# Substitutions in a nanobody against a restriction-modification specificity protein

The target is the Type I restriction modification DNA specificity domain-containing protein from Pleurocapsa sp. CCALA 161.

Target sequence: MRLIDTDKLPIRWEVESLSELCVLNPKHDKNLSDDLDVSFIPMAAVDEKTGTISPDVECRKLGKVRKGYTHFADGDVIFAKITPCMENGKSAIAKNLCNGLACGSTEFYTLRSYGAISPQYLHSFLRQNSYIHNAAMNMTGVVGQRRVPKDFILSTRIPLPPLNEQKRIVTKIEALQTRSTAVKQELKAIKPLLNQFRQSVLAAAFRGDLTKDWREQNNGT

Starting nanobody, numbered sequentially: QVQLVESGGGVVQPGRSLRLSCAASGSRYAIFRMGWYRQAPGKQRELVASISVDVDTTNYADSVKGRFTISRDNSKNTMYLQMNSLKPEDTAVYYCYAMAVKRGVGEGGEPYMYWGQGTQVTVSS

Predicted structure:
């Protein structure tokens, strides 16, 4: 089933499957030293609101975390495959990892671009509510342990402009998100002020201030 | 395969600068990280600096922080190491390296690590 109506895309845009653009769940080179420091990234270290990995994560020796965990590197897009983290949009672009490498939760999918799709453009696509909803509709497994299948991810089709256009699109998205965040902060600040105003009016009412003009003209009747 | 061509080594006096370059080529692999190791006579090869391809994050050995700068030219698939305030202990063979994945595997796969031939940097009077 196609998620994209290609008849409505700009003429020069291609539509590509994610399997052609990225490798899913790449592994670290077997020859890397067990003493190499890498980041260890649990699911809790991914902030779904910012789409970032916490800076507080510590390095671990690769030999201690190589087996039994997912592998990823700076530039990879990671995201949760399991409920409810997937539905909550837990995803990030990996950056500033210890020696540029990490191991982490087995519940991550990891996507590494072959170079035709930028991590920022890919990450923005995966964070669309429509994509997350469609992924959720395709989860399998028992209640409370439902996961997005690998084949759903690999068969995902994405509209793919040239890299310079991807960068322009991402820059526009980021500027709009910055403005949206600023507006939300201003709106949150308004609620206390409106409540203060409401309480001030009530206080004035029970001091008799709201009908003072009437009383002064009518001698307190 | 990925091919790496280094340039810019040489002999300089202490306190001077050199700029190393590493040009990468190859079509069947996608590079995701590049960097420099060095090996002084009688010593183990050590990481000097590295840079991610897609997000431009850098890593430096403590011994070179503040003196060396790694960078990439996005348009030329070329990495640079600017080495300022060079010291005799910086004398070594410098090796460019790249970490890459094979295109078209879909899922999994082991990345490949590629090395240049090395370029000599000598800092002496």
């Amino acid at each position: 089933m196609r998620l994209i109506d290609t008849d409505k895309l700009p003429i020069r845009w291609e539509v590509e499957s994610l399997s052609e653009l990225c490798v899913l769940n790449p592994k670290h080179d077997k020859n890397l030293s067990d003493d190499l420091d890498v980041s260890f990234i649990p699911m809790a270290a991914v902030d779904e609101k910012t789409g970032t990995i916490s800076p507080d994560v510590e390095c671990r020796k690769l030999g201690k975390v190589r087996k039994g965990y997912t592998h990823f590197a700076d530039g990879d897009v990671i995201f949760a495959k399991i409920t409810p983290c997937m539905e909550n949009g837990k995803s990030a672009i990996a950056k500033n990892l210890c020696n540029g490498l990490a191991c982490g939760s087995t519940e991550f999918y990891t996507l590494r671009s072959y170079g035709a799709i930028s991590p920022q453009y890919l990450h923005s696509f995966l964070r669309q509510n429509s994509y997350i909803h469609n992924a959720a509709m395709n989860m399998t497994g028992v209640v409370g342990q439902r996961r997005v299948p690998k084949d759903f991810i690999l068969s995902t089709r994405i509209p793919l402009p040239p890299l310079n256009e991807q960068k322009r699109i991402v820059t526009k998205i980021e500027a709009l998100q910055t403005r949206s965040t600023a507006v939300k902060q201003e709106l949150k600040a308004i609620k206390p002020l409106l409540n203060q105003f409401r309480q001030s009016v009530l206080a004035a009412a029970f001091r008799g201030d709201l009908t003072k003009d009437w009383r002064e003209q009518n001698n307190g009747t | 395969q990925v091919q790496l061509v280094e340039s810019g080594g040489g002999v300089v006096q202490p306190g001077r600068s050199l700029r190393l370059s590493c040009a990468a080529s190859g079509s069947r692999y996608a590079i995701f990280r590049m960097g420099w190791y060095r090996q002084a006579p009688g010593k183990q090869r050590e990481l000097v600096a590295s840079i991610s391809v897609d997000v431009d994050t850098t890593n430096y050995a403590d011994s070179v922080k503040g003196r060396f700068t790694i960078s990439r030219d996005n348009s030329k698939n070329t990495m640079y190491l600017q080495m300022n305030s060079l010291k005799p202990e910086d004398t070594a063979v410098y090796y460019c390296y790249a970490m890459a994945v094979k295109r078209g595997v879909g899922e999994g796969g082991e990345p490949y690590m590629y090395w240049g031939q090395g370029t000599q940097v000598t800092v002496s009077s």

All structures and outcomes here come from computed predictions, not from measurements.

## Round 1: R33H and R103S

Nanobody Arg33 forms a salt bridge with target Asp74, while Arg103 lies against target Tyr114 and hydrogen-bonds to its backbone. Predicted binding after R33H and R103S is far weaker. The variant has no reliable placement. Losing either arginine's reach or charge could be responsible.

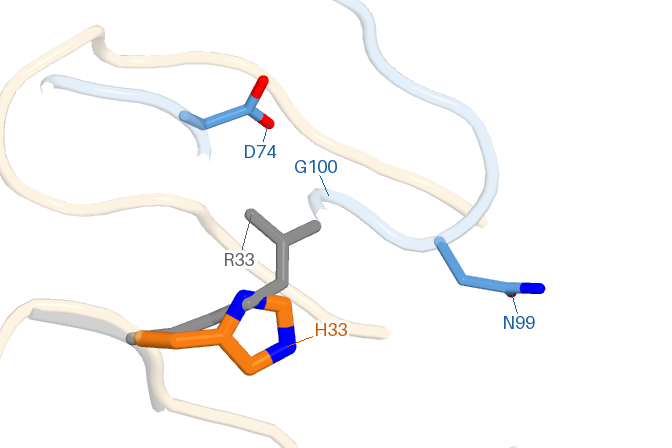
R33H overlaid on the earlier pose, with the old side chain gray, the new one orange, and target Asp74, Asn99 and Gly100 blue. Only one of the repeated predictions is pictured each time, with dashes for its possible hydrogen bonds; the text counts only contacts that most of the models share.

## Round 2: G108F

Gly108, in the nanobody's CDR3 loop, shares a backbone hydrogen bond with target Leu24. Modelled binding with G108F worsens sharply. No dependable pose emerges, perhaps because the loop needs glycine's small size or unusual backbone angles here.

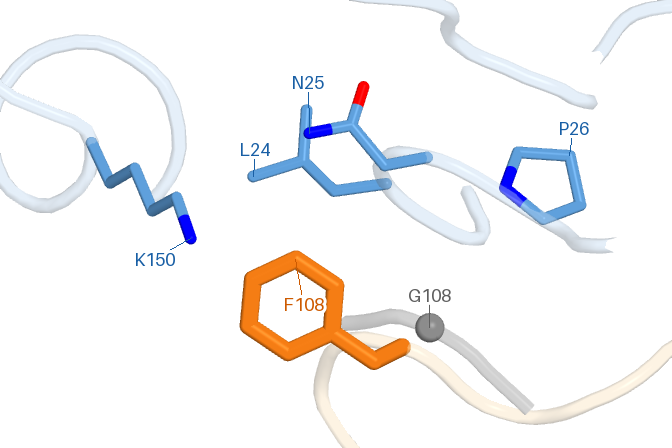
G108F beside target Leu24, Asn25, Pro26 and Lys150.

## Round 3: V55D and V105S

Nanobody Val55 touches target Asp74, Gly75 and Lys95, and Val105 hydrogen-bonds through its backbone to target Tyr114. The V55D/V105S variant is expected to bind far more weakly than the running best. Its position is uncertain. Repulsion between the new aspartate and target Asp74 is plausible, though V105S may contribute.

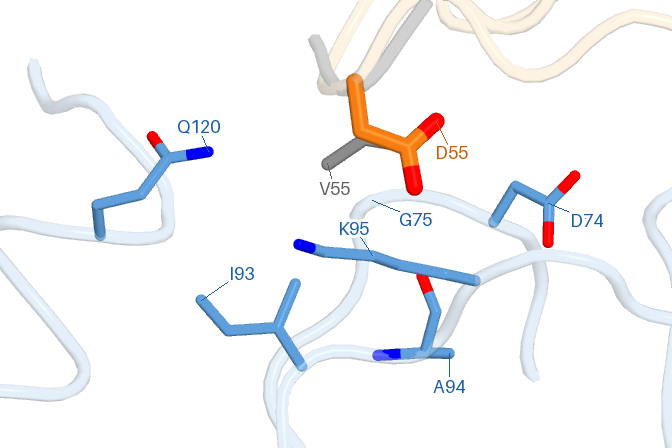
V55D overlaid on the earlier pose, near target Asp74, Gly75 and Lys95.

## Round 4: F32L and P111K

Nanobody Phe32 rests on target Ala73 and Arg112, and Pro111 on target Lys27, His28 and Asp29. Computed binding after F32L and P111K is much weaker. Without a trustworthy pose, lost aromatic packing and a new positive charge near target Arg112 both remain possible causes.

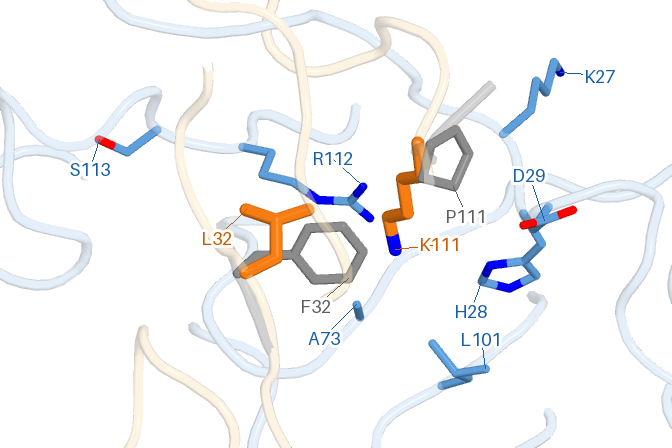
P111K and F32L overlaid on the earlier pose, near target Lys27, Asp29, Ala73 and Arg112.

## Round 5: V55I and M99Q

Nanobody Val55 meets target Asp74, Gly75 and Lys95, whereas Met99 only grazes target Leu32. Predicted binding with V55I and M99Q improves, and both carry forward.

Ile55 keeps valine's contacts and reaches target Pro119, while Gln99 has no consistent partner. Nanobody Arg33 trades its salt bridge for contacts with target Asn99 and Leu101. Isoleucine's extra carbon may fill the site better, but neither substitution is tested alone.

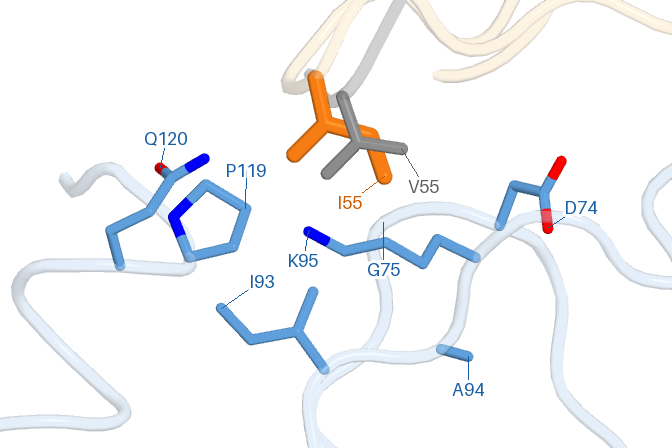
V55I among target Asp74, Gly75, Lys95 and Pro119.

## Round 6: P111T

Nanobody Pro111 now sits against target His28 and Asp29. The P111T variant is expected to bind more strongly than the running best, and replaces it.

Thr111 hydrogen-bonds to the backbone of target Lys27 and Asp29. Unlike proline, threonine offers a backbone NH and a hydroxyl, which probably explains the gain. Nanobody Arg33 also regains its salt bridge, and the backbone of Met113 bonds to target Asp29.

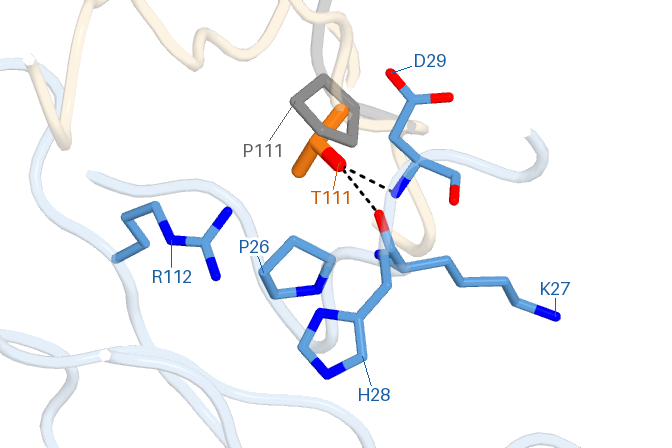
P111T beside target Lys27, His28 and Asp29.

## Round 7: G108D and G109D

Nanobody Gly108 and Gly109 pair backbone to backbone with target Leu24 and Lys27, respectively. Modelled binding after G108D and G109D is far weaker.

Both bonds survive, and Asp108 even forms a salt bridge with target Lys150, but nanobody Arg33 and Ile55 lose contacts with target Asp74. Adjacent aspartates may strain the loop and shift the nanobody, outweighing the new charge pair.

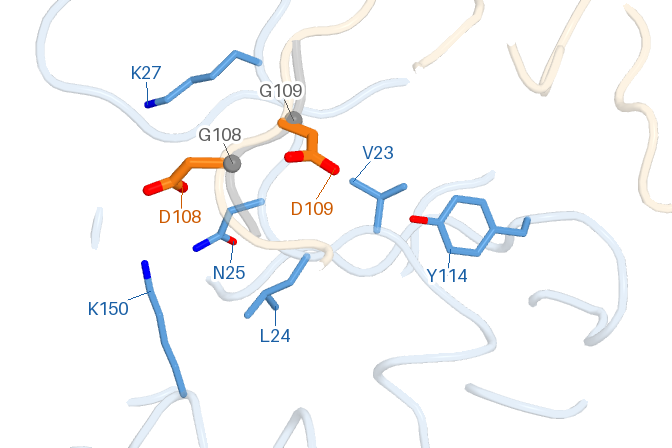
G108D and G109D near target Leu24, Lys27 and Lys150.

## Round 8: M113Y

Nanobody Met113 hydrogen-bonds through its backbone to target Asp29. Computed binding with M113Y worsens. Tyr113 leans on target Asp29 and Leu32, but the backbone bond disappears, as does nanobody Arg33's salt bridge. The added packing apparently fails to repay the polar losses.

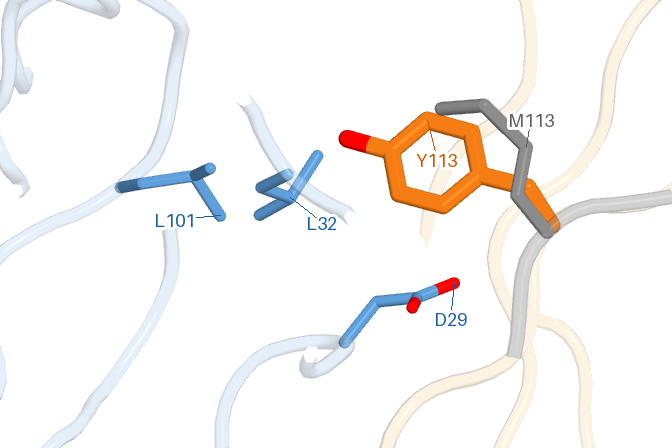
M113Y beside target Asp29, Leu32 and Leu101.

## Round 9: S52R and R103D

Nanobody Ser52 brushes target Asp74, and Arg103 packs against and hydrogen-bonds to target Tyr114. The S52R/R103D variant is predicted to bind far more weakly than the running best. No convincing pose appears. Arginine may crowd position 52, or aspartate may be too short to preserve position 103's contacts.

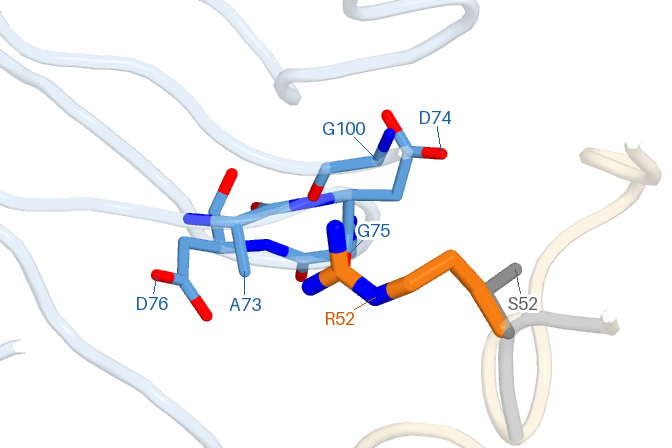
S52R overlaid on the earlier pose, near target Asp74, Gly75 and Asp76.

## Round 10: D54F

Nanobody Asp54 touches target Pro119. Predicted binding after D54F is about the same, so the running best stays. Phe54 spreads across target Ser113, Gly115 and Pro119, while nanobody Arg33 exchanges its salt bridge for a hydrogen bond to target Asn99. Gains and losses may cancel.

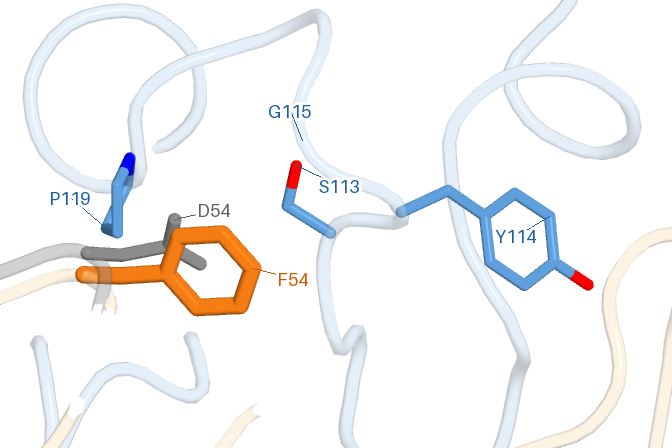
D54F beside target Ser113, Gly115 and Pro119.

## Round 11: E107G and T111D

Nanobody Glu107 touches target Leu24 and forms a salt bridge with target Lys150, while Thr111 bonds to target Lys27 and Asp29. Modelled binding with E107G and T111D holds, and neither is kept.

Gly107 makes little contact. Asp111 retains the backbone bond to target Lys27 and pairs with target Arg112, so one salt bridge may compensate for another.

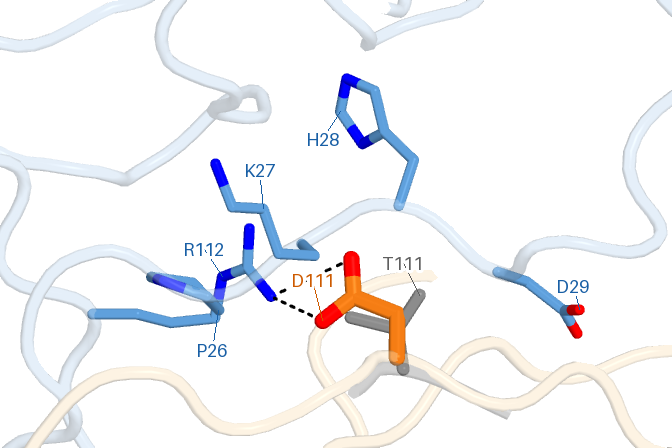
T111D near target Lys27, Asp29 and Arg112.

## Round 12: K102P

Nanobody Lys102 only skims target Tyr114. The K102P variant is expected to bind on par with the running best, which stays. Pro102 is equally peripheral, which probably explains the tolerance, although nanobody Val101 loses contact with target Tyr114.

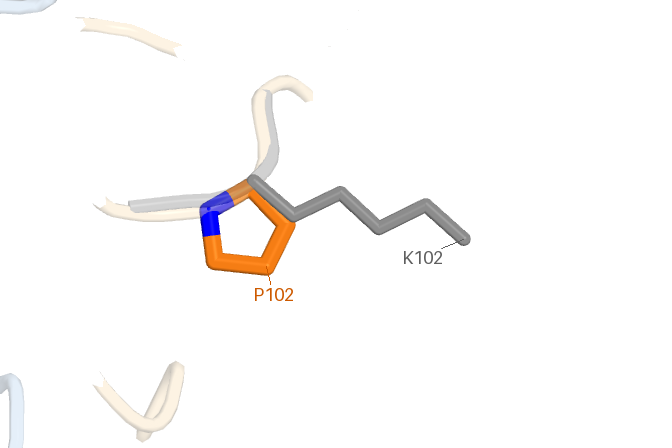
K102P, with no target residue close enough to draw.

## Round 13: R33Q and D54F

Nanobody Arg33 pairs with target Asp74, and Asp54 touches target Pro119. Computed binding after R33Q and D54F is stronger, and both carry forward.

Phe54 again covers target Ser113, Gly115 and Pro119. Nanobody Gln33 and Asn59 hydrogen-bond to the backbone of target Asn99, Leu47 packs against that residue, and Thr57 bonds to target Asp74. Since D54F alone changes little, R33Q appears to make the difference, by itself or with Phe54. The shorter, neutral glutamine may let its neighbors settle closer to the target.

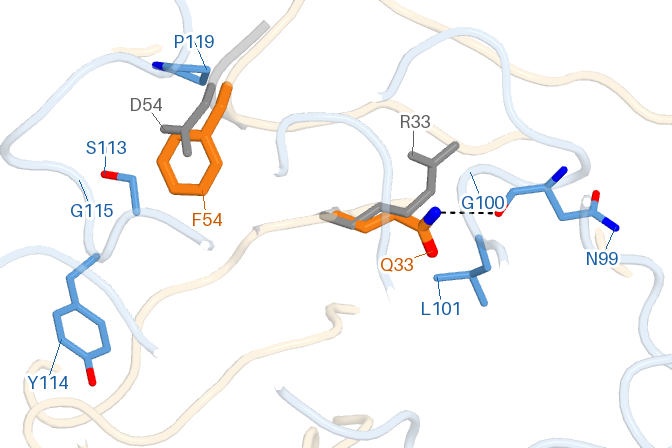
R33Q and D54F with target Asn99, Ser113, Gly115 and Pro119.

## Round 14: F32Y and S52W

Nanobody Phe32 contacts target Ala73 and Arg112, while Ser52 lightly touches target Asp74 and Gly75. Predicted binding with F32Y and S52W worsens greatly.

Tyr32 keeps the same partners and Trp52 meets target Asp74 and Gly100, but nanobody Gln33, Leu47 and Thr57 lose their recent gains. Tryptophan may wedge the surfaces apart, though tyrosine's hydroxyl could also matter.

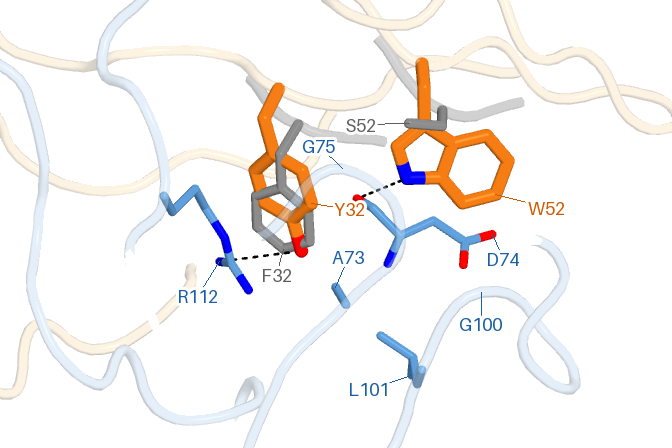
F32Y and S52W near target Ala73, Asp74, Gly100 and Arg112.

## Round 15: K102I and G109Q

Nanobody Lys102 grazes target Tyr114, and Gly109 shares a backbone bond with target Lys27. The K102I/G109Q variant is predicted to bind about as well as the running best, and is not kept.

Ile102 remains marginal. Gln109 preserves the bond and adds contact with target Val23, possibly offsetting backbone bonds lost at nanobody Val105 and Gly106.

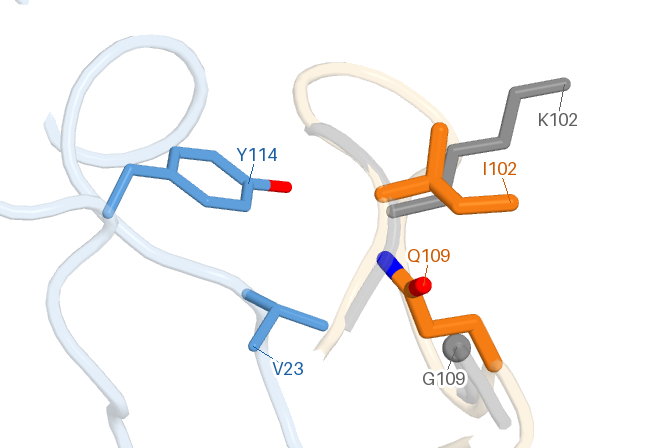
G109Q and K102I with target Val23 and Tyr114.

## Round 16: N59Q and V105L

Nanobody Asn59 bonds to the backbone of target Asn99, and Val105 bonds through its own backbone to target Tyr114. Modelled binding after N59Q and V105L is about the same, so neither carries forward. Gln59 adds a hydrogen bond to target Leu97's backbone while Leu105 loses its bond, perhaps an even trade.

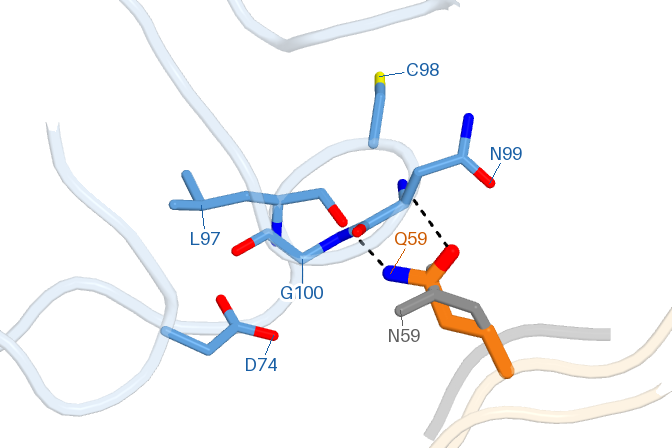
N59Q beside target Leu97, Cys98 and Asn99.

## What this target wants

The best design comes from round 13. It carries R33Q, D54F, V55I, M99Q and P111T, and its predicted binding is far stronger than the starting nanobody's.

Final sequence: QVQLVESGGGVVQPGRSLRLSCAASGSRYAIFQMGWYRQAPGKQRELVASISVFIDTTNYADSVKGRFTISRDNSKNTMYLQMNSLKPEDTAVYYCYAQAVKRGVGEGGETYMYWGQGTQVTVSS

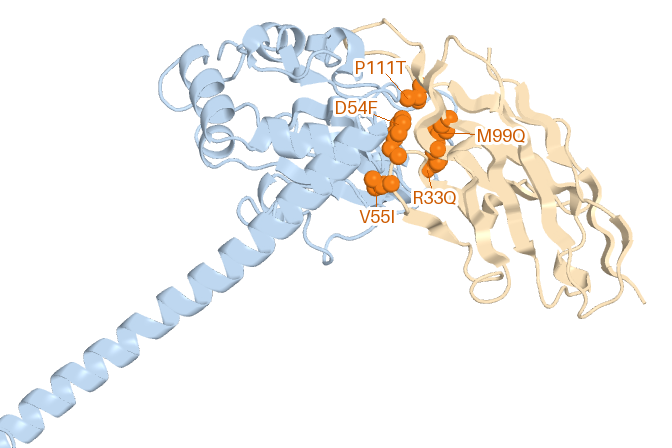
The final complex, with the target pale blue, the nanobody pale orange and the substituted side chains as orange spheres.

The predictions favor a CDR3 whose backbone pairs with target Leu24 and Lys27, with glycine at nanobody position 108 and a hydrogen-bonding threonine at 111. Nanobody Val101 and Arg103 through Gly106 gather around target Tyr114, while position 102 tolerates change.

Elsewhere on the nanobody, they favor neutral amides at 33 and 59 facing target Asn99, and Thr57 facing target Asp74. Phe32, Phe54 and Ile55 supply hydrophobic packing, though none has an isolated benefit.

The predictions discourage phenylalanine at 108 and tyrosine at 113. With less certainty, because the substitutions come in pairs, they also discourage bulk at 52, aspartate at 55 or at 108 and 109 together, lysine at 111, and replacing Phe32 or Arg103.